A nanobody against a Paracoccaceae acetolactate synthase

A methionine on one of the target's strands meets all three binding loops (CDRs) of the starting nanobody. The target is acetolactate synthase from Paracoccaceae, possibly a single domain of it.

Target sequence: MMRFVPIMALAVCYGVTAQAGFPKVPSNQMFELFQEGVLDEADNGRVYYLGLIAPEIAKGARVGYEAANKDIDVLCEHYALAKAMVPKDGGTPAHEVIIRLMDRAVEYGEVNPAVRQYMGFFDISKGTCVWH

Starting nanobody: QVQLVESGGGLVQAGGSLRLSCAASGSTFSFILMGWYRQAPGKQREVVATSVNGGPIHYADSVKGRFTISRDNDKNTVDLQMNNLKPEDTADYYCRAFRFGPSLKYFDYWGQGTQVTVSS

This is the structural model for those sequences.
Amino acid sequence: MMRFVPIMALAVCYGVTAQAGFPKVPSNQMFELFQEGVLDEADNGRVYYLGLIAPEIAKGARVGYEAANKDIDVLCEHYALAKAMVPKDGGTPAHEVIIRLMDRAVEYGEVNPAVRQYMGFFDISKGTCVWH
Amino acid sequence: QVQLVESGGGLVQAGGSLRLSCAASGSTFSFILMGWYRQAPGKQREVVATSVNGGPIHYADSVKGRFTISRDNDKNTVDLQMNNLKPEDTADYYCRAFRFGPSLKYFDYWGQGTQVTVSS
């Protein structure tokens, strides 16, 4: 009589951290990268832009304005800041970060009043995200 | 060329009210963000209130319930109604207008500012 199937205890560590390369945010919402890049204008310098699709900010969905702003803070400090300081184009660091959450995709430079969005503007000149 | 023109600043006693107005001239484009910012002497510029198309109005905690932002997209104007003013509200107030441009360009305009002084 020799039937032992060892029952493995499920170790729930932090296997939930690998969500599409974005940090875990306070609301636990998920994001899809839509657009990112460095915006450049001679008079205002360089700005890192991050556009994310965030379906859960939609009208009647579970993530509201205050929760989304806390998520935007985390996205700036733990994702956008590093990318703004070492841009992919090899240019000078950005001095500002713009994060845009949208409930559906809006191409950069388009305006769609039906889209729910939350935006954060951050001064990063001192090496941390300061809401601006 | 786009210019932001602020008006409505001045001297007021604590508890009083002011209405700031800002008009974006020289543009037929709508701005994604219009808002008000302030800078007191020796302090960093801070957000007061912003209006983002397709999103909510944002207020700094220090002004919630006392200040009201309103926006007219047809006229490219943004106003700030300031009620129950306090000496701590003394600052230069700046209008901002931001729009996305084509091909990862942007346009970010700032006004020259209007002084608000709140005396006790």

The structures and effects on binding described here all come from computation, with none from experiment. Numbering runs sequentially along each chain, without an antibody scheme. Mutations are always in the binder, and each trial is compared with the parent sequence, the best design up to that point.

Trial 1 combines R96S, F100N and F107L in CDR3. Binder Arg96 forms a salt bridge with target Glu96 and touches Phe121. Binder Phe100 rests against target Tyr49, Arg100, Tyr108 and Met119, while binder Phe107 only grazes Glu41. Predicted binding deteriorates sharply, and the variant cannot be placed reliably on the target. Losing a charge pair and a large hydrophobic side chain together is a plausible cause, but the mutations cannot be judged separately.

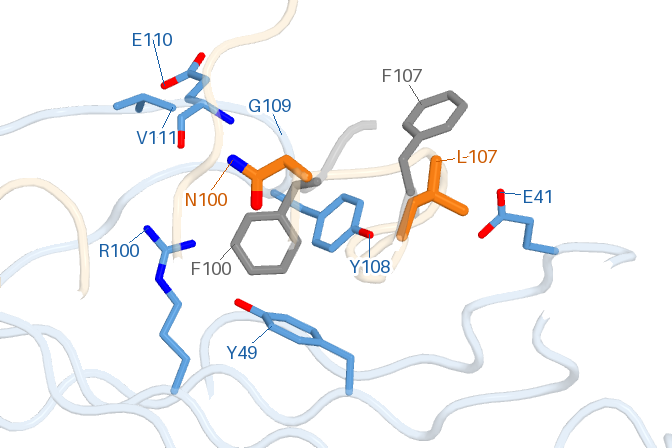
F100N and F107L laid onto the parent's pose, with old side chains gray, new ones orange and target residues, including Tyr49, Arg100 and Tyr108, blue. The close-ups each come from a single predicted structure, whose polar contacts are dashed; the text goes by what most predictions agree on, which may be fewer bonds.

Trial 2 makes V52I and N53Y in CDR2 and Y106H in CDR3. Binder Val52 touches target Gln117 and Met119, and the binder's Asn53 backbone hydrogen-bonds to Gln117. Binder Tyr106 lies against target Leu39, Glu41, Asn44 and Val47 and bonds to the backbone of Asn44 and Gly45. With these mutations, the target is expected to be held more weakly. Ile52 keeps only Met119, while Tyr53 retains the backbone bond and adds Val111 and Pro113. His106 bonds to Glu41 and the Asp40 backbone but leaves Asn44, Gly45 and Val47. The new contacts apparently fail to repay those lost.

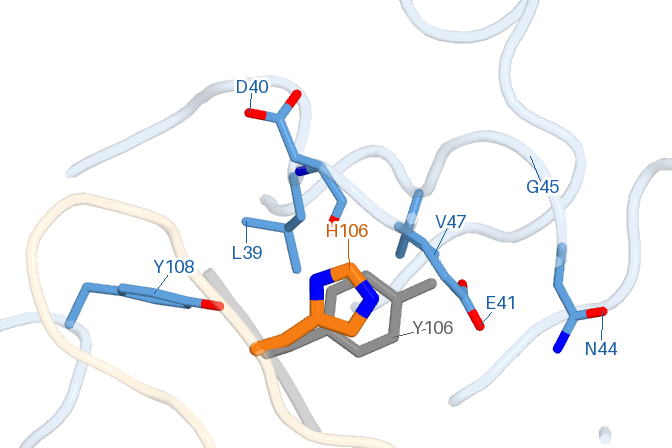
Y106H beside target Leu39, Asp40, Glu41, Asn44 and Val47.

Trial 3 is I32L in CDR1, where binder Ile32 leans on target Met119. The computed result is a setback. Leucine still meets Met119, but binder Tyr106 loses its bond to the target's Asn44 backbone. The local contacts offer no clear explanation.

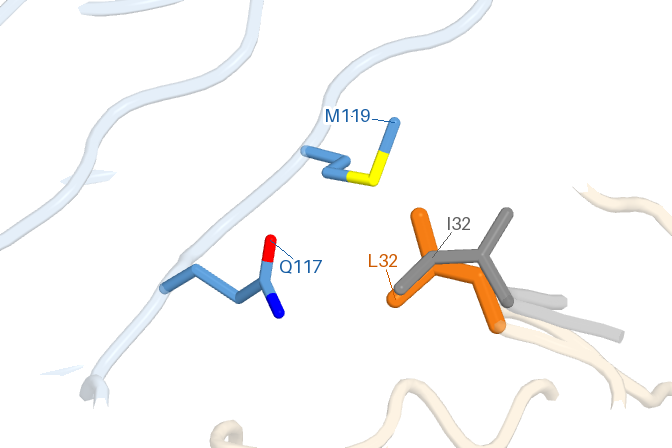
I32L near target Gln117 and Met119.

Trial 4 is G101S in CDR3, where the glycine just brushes target Tyr108 and Gly109. Modelled binding deteriorates. Serine makes the same faint contact, and binder Tyr106 loses its bond to the target's Gly45 backbone. Glycine permits unusual backbone angles, so replacing it may disturb the loop in this pose.

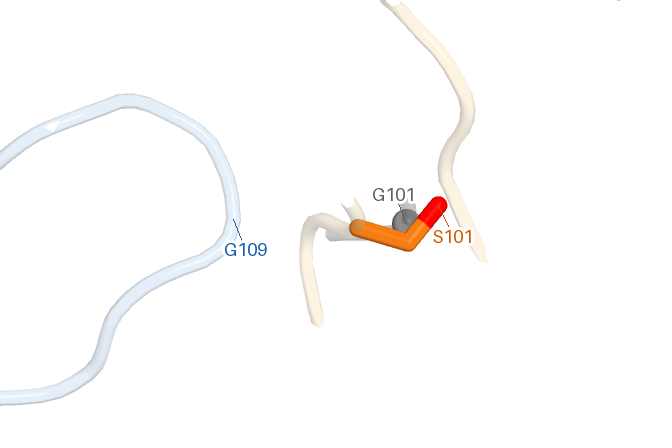
G101S near target Gly109.

Trial 5 tries G101Y at the same glycine beside target Tyr108 and Gly109. The prediction is a weaker hold on the target. Even the large ring gains no real contact, so any cost to the loop's shape probably goes unrepaid.

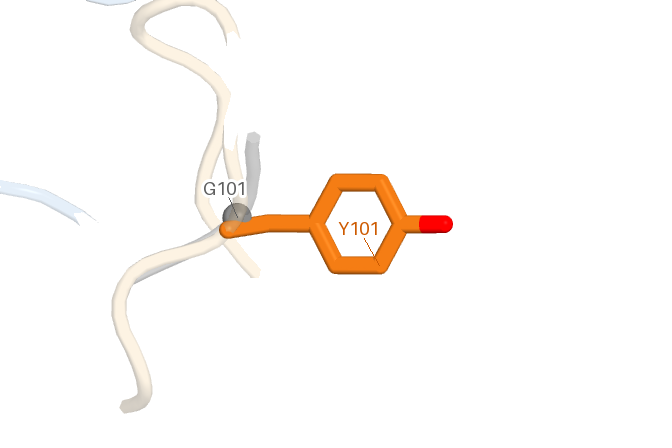
G101Y, with no target residue close enough to be drawn.

Trial 6 is Y106F, which removes the hydroxyl from the binder tyrosine that bonds to the backbone of target Asn44 and Gly45. In the model, this is a setback. Phe106 loses those bonds and sits against Leu39 and Tyr49 as the nanobody shifts. Binder Tyr37, Val47 and His58 gain contacts with target His132, but CDR2 loses contacts with Gln117 and Tyr118, including a backbone bond. The hydroxyl may help hold this particular pose.

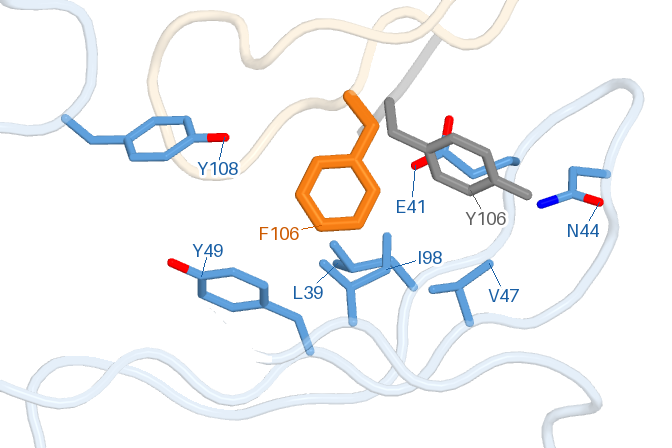
Y106F among target Leu39, Glu41, Asn44, Val47 and Tyr49.

Trial 7 combines G54F and H58K in CDR2 with F100L in CDR3. Binder Gly54 makes a backbone-to-backbone bond with target Gln117, and binder His58 touches and hydrogen-bonds to Tyr65. Binder Phe100 meets target Tyr49, Arg100, Tyr108 and Met119. Predicted binding improves, and this variant becomes the parent sequence.

The nanobody settles in a different position. Phe54 covers target Gln117, Tyr118 and Met119, and its backbone bond is now with Met119. Lys58 lies along Trp131 and His132 and bonds to the Trp131 backbone, while Leu100 keeps Tyr49 and Tyr108. Binder Ile32 reaches target Phe121, and binder Leu33 and Tyr37 gain contacts with His132, though Val52 and Asn53 release Gln117. Better coverage of the strand and chain end may explain the gain, which belongs to the mutations as a group.

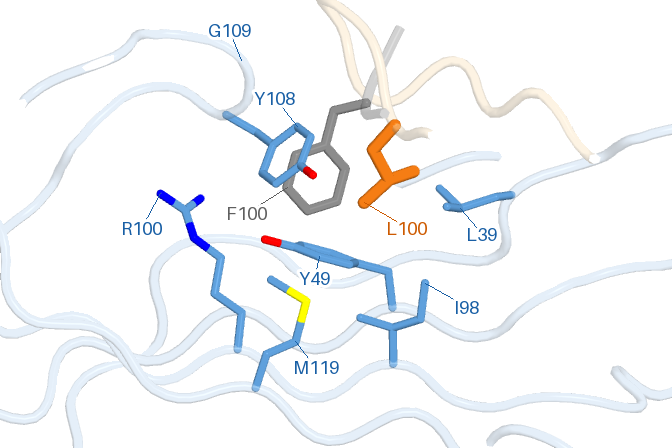
F100L among target Tyr49, Ile98, Arg100, Tyr108 and Met119.

Trial 8 is G101H, at a glycine that now has no lasting contact with the target. The target is expected to be held about equally tightly. Histidine finds no steady partner either, although binder Lys105 picks up target Asp40. This pose seems to tolerate a side chain here without benefiting, and Gly101 stays.

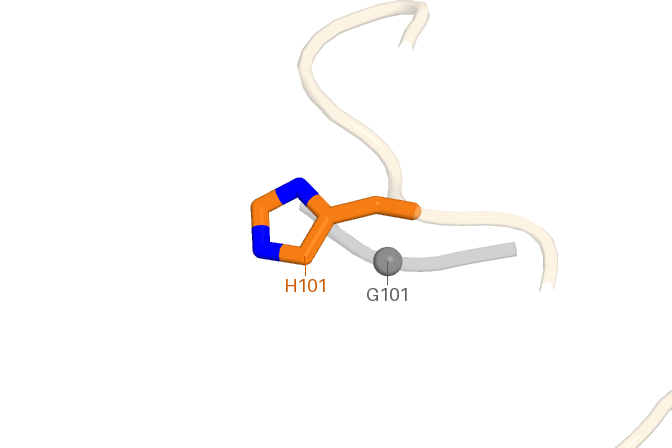
G101H, with no target residue near enough to appear.

Trial 9 repeats Y106F in the current parent sequence, where the tyrosine touches target Leu39, Asp40, Glu41 and Val47 and bonds to the Gly45 backbone. The computed change is neutral. Phenylalanine keeps the packing without the bond, suggesting that the hydroxyl matters little in this pose. The mutation is not carried forward.

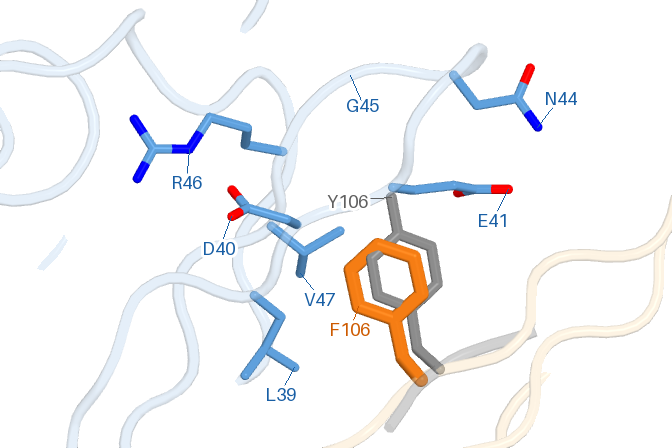
Y106F beside target Leu39, Asp40, Glu41, Gly45 and Val47.

Trial 10 returns to I32L, with binder Ile32 now touching target Tyr108, Met119 and Phe121. Modelled binding improves, and Leu32 joins the parent sequence. Leucine keeps Met119 and Phe121 and trades Tyr108 for Ile98, while binder Leu104 loses contact with target Gln35. Branching farther from the backbone may suit the hydrophobic patch that this position now faces. The same mutation is unfavorable in trial 3, so its value evidently depends on its surroundings.

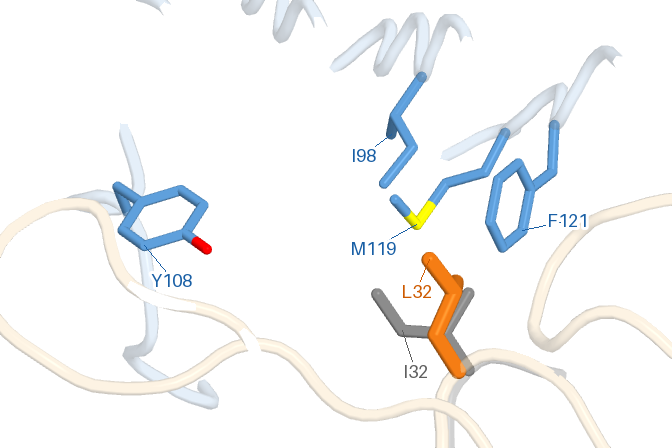
I32L among target Ile98, Tyr108, Met119 and Phe121.

Trial 11 is L33T in CDR1, where the leucine contacts target Phe121 and His132. The predicted hold is far weaker, and no dependable binding position emerges. Threonine is shorter and more polar, and probably cannot fill the space against these rings.

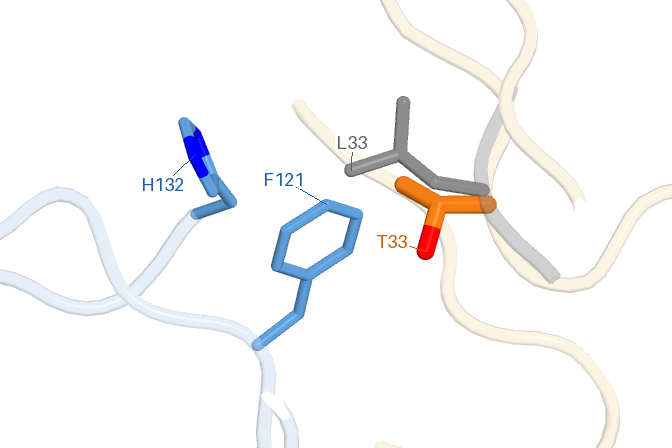
L33T laid onto the parent's pose, beside target Phe121 and His132.

Trial 12 is F54G, restoring the starting residue where Phe54 covers target Gln117, Tyr118 and Met119 and bonds to the Met119 backbone. The calculation gives a large setback, with the placement left uncertain. Glycine could still form a backbone bond, so the missing ring is the likely cause. The starting design manages with glycine, but the current one appears to depend on phenylalanine.

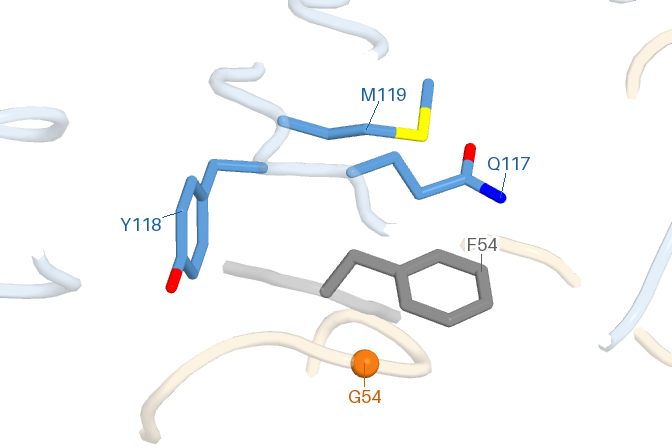
F54G laid onto the parent's pose, beside target Gln117, Tyr118 and Met119.

Trial 13 combines F54I in CDR2 with L104A and K105F in CDR3. Binder Phe54 lies along target Gln117 to Met119, binder Leu104 touches Leu39 and Tyr108, and the binder's Lys105 backbone bonds to Tyr108. Predicted binding deteriorates greatly, without a trustworthy pose. Smaller side chains at 54 and 104 may loosen both loops, though the trial does not show that isoleucine alone would fail.

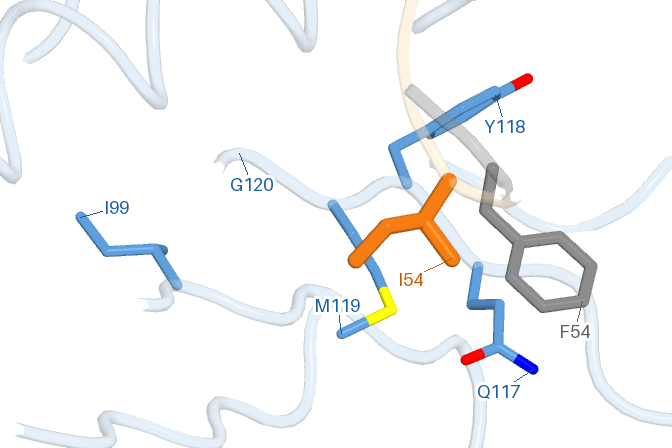
F54I laid onto the parent's pose, near target Gln117, Tyr118 and Met119.

Trial 14 is L104P, at the binder leucine resting on target Leu39 and Tyr108. The model predicts a looser hold. Proline loses both contacts, although its backbone bonds to that of Asp40 and binder Ser103 moves against Tyr108. These gains seem a poor substitute for leucine's hydrophobic reach.

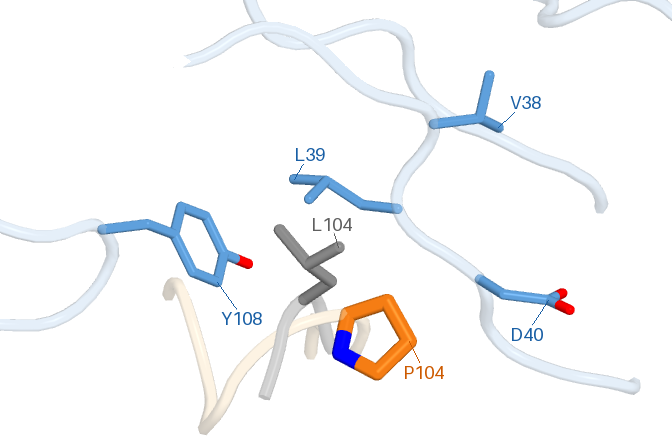
L104P near target Leu39, Asp40 and Tyr108.

Trial 15 is Y106P. Binder Tyr106 here touches target Leu39, Asp40, Glu41, Asn44 and Val47 and bonds to the Gly45 backbone. The computed outcome is an improvement, and Pro106 is kept. Proline retains only Leu39 and Asp40, while binder Leu100 gains target Ile98. Contacts alone do not explain the gain, but proline's constrained backbone may steady CDR3 in a pose that no longer needs the hydroxyl.

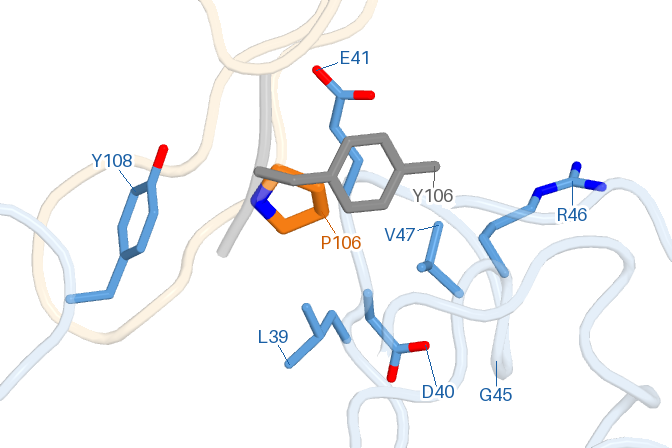
Y106P near target Leu39, Asp40, Glu41 and Val47.

The best design overall carries I32L, G54F, H58K, F100L and Y106P. Its interface is modelled with confidence, and its predicted binding is far better than that of the starting nanobody.

Final sequence: QVQLVESGGGLVQAGGSLRLSCAASGSTFSFLLMGWYRQAPGKQREVVATSVNFGPIKYADSVKGRFTISRDNDKNTVDLQMNNLKPEDTADYYCRAFRLGPSLKPFDYWGQGTQVTVSS

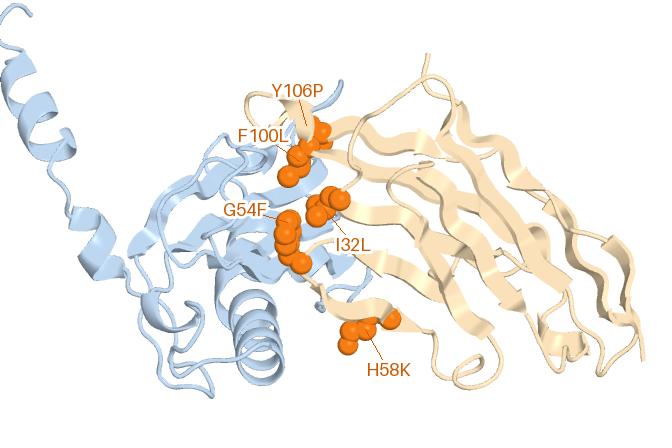
The final complex, with the target pale blue, the binder pale orange and side chains that differ from the start as orange spheres.

For this target, the predictions favor hydrophobic coverage of the strand residues Ile98, Met119 and Phe121. Binder Leu32 meets Ile98 and Met119, Leu33 contacts Phe121 and His132, and Phe54 lies along Gln117 to Met119 with a backbone bond. Single mutations support each of these choices in the later pose. In CDR3, they favor leucine at 104 against target Leu39 and Tyr108, and a compact proline at 106 beside Leu39 and Asp40.

The final model also sets binder Phe98 on target Val47, Ile98 and Phe121, and binder Leu100 on Tyr49, Ile98 and Tyr108. Binder Arg96 pairs with target Glu96, Lys58 lies along Trp131 and His132, and Tyr37 and Thr50 hydrogen-bond to His132. None of these binder residues is tested alone.

The predictions argue against threonine at binder position 33, removing the ring at 54 and proline at 104, and they show no benefit from the side chains tried at 101. They also caution against carrying a verdict from one pose to another, since I32L and Y106F both fare differently after the nanobody shifts.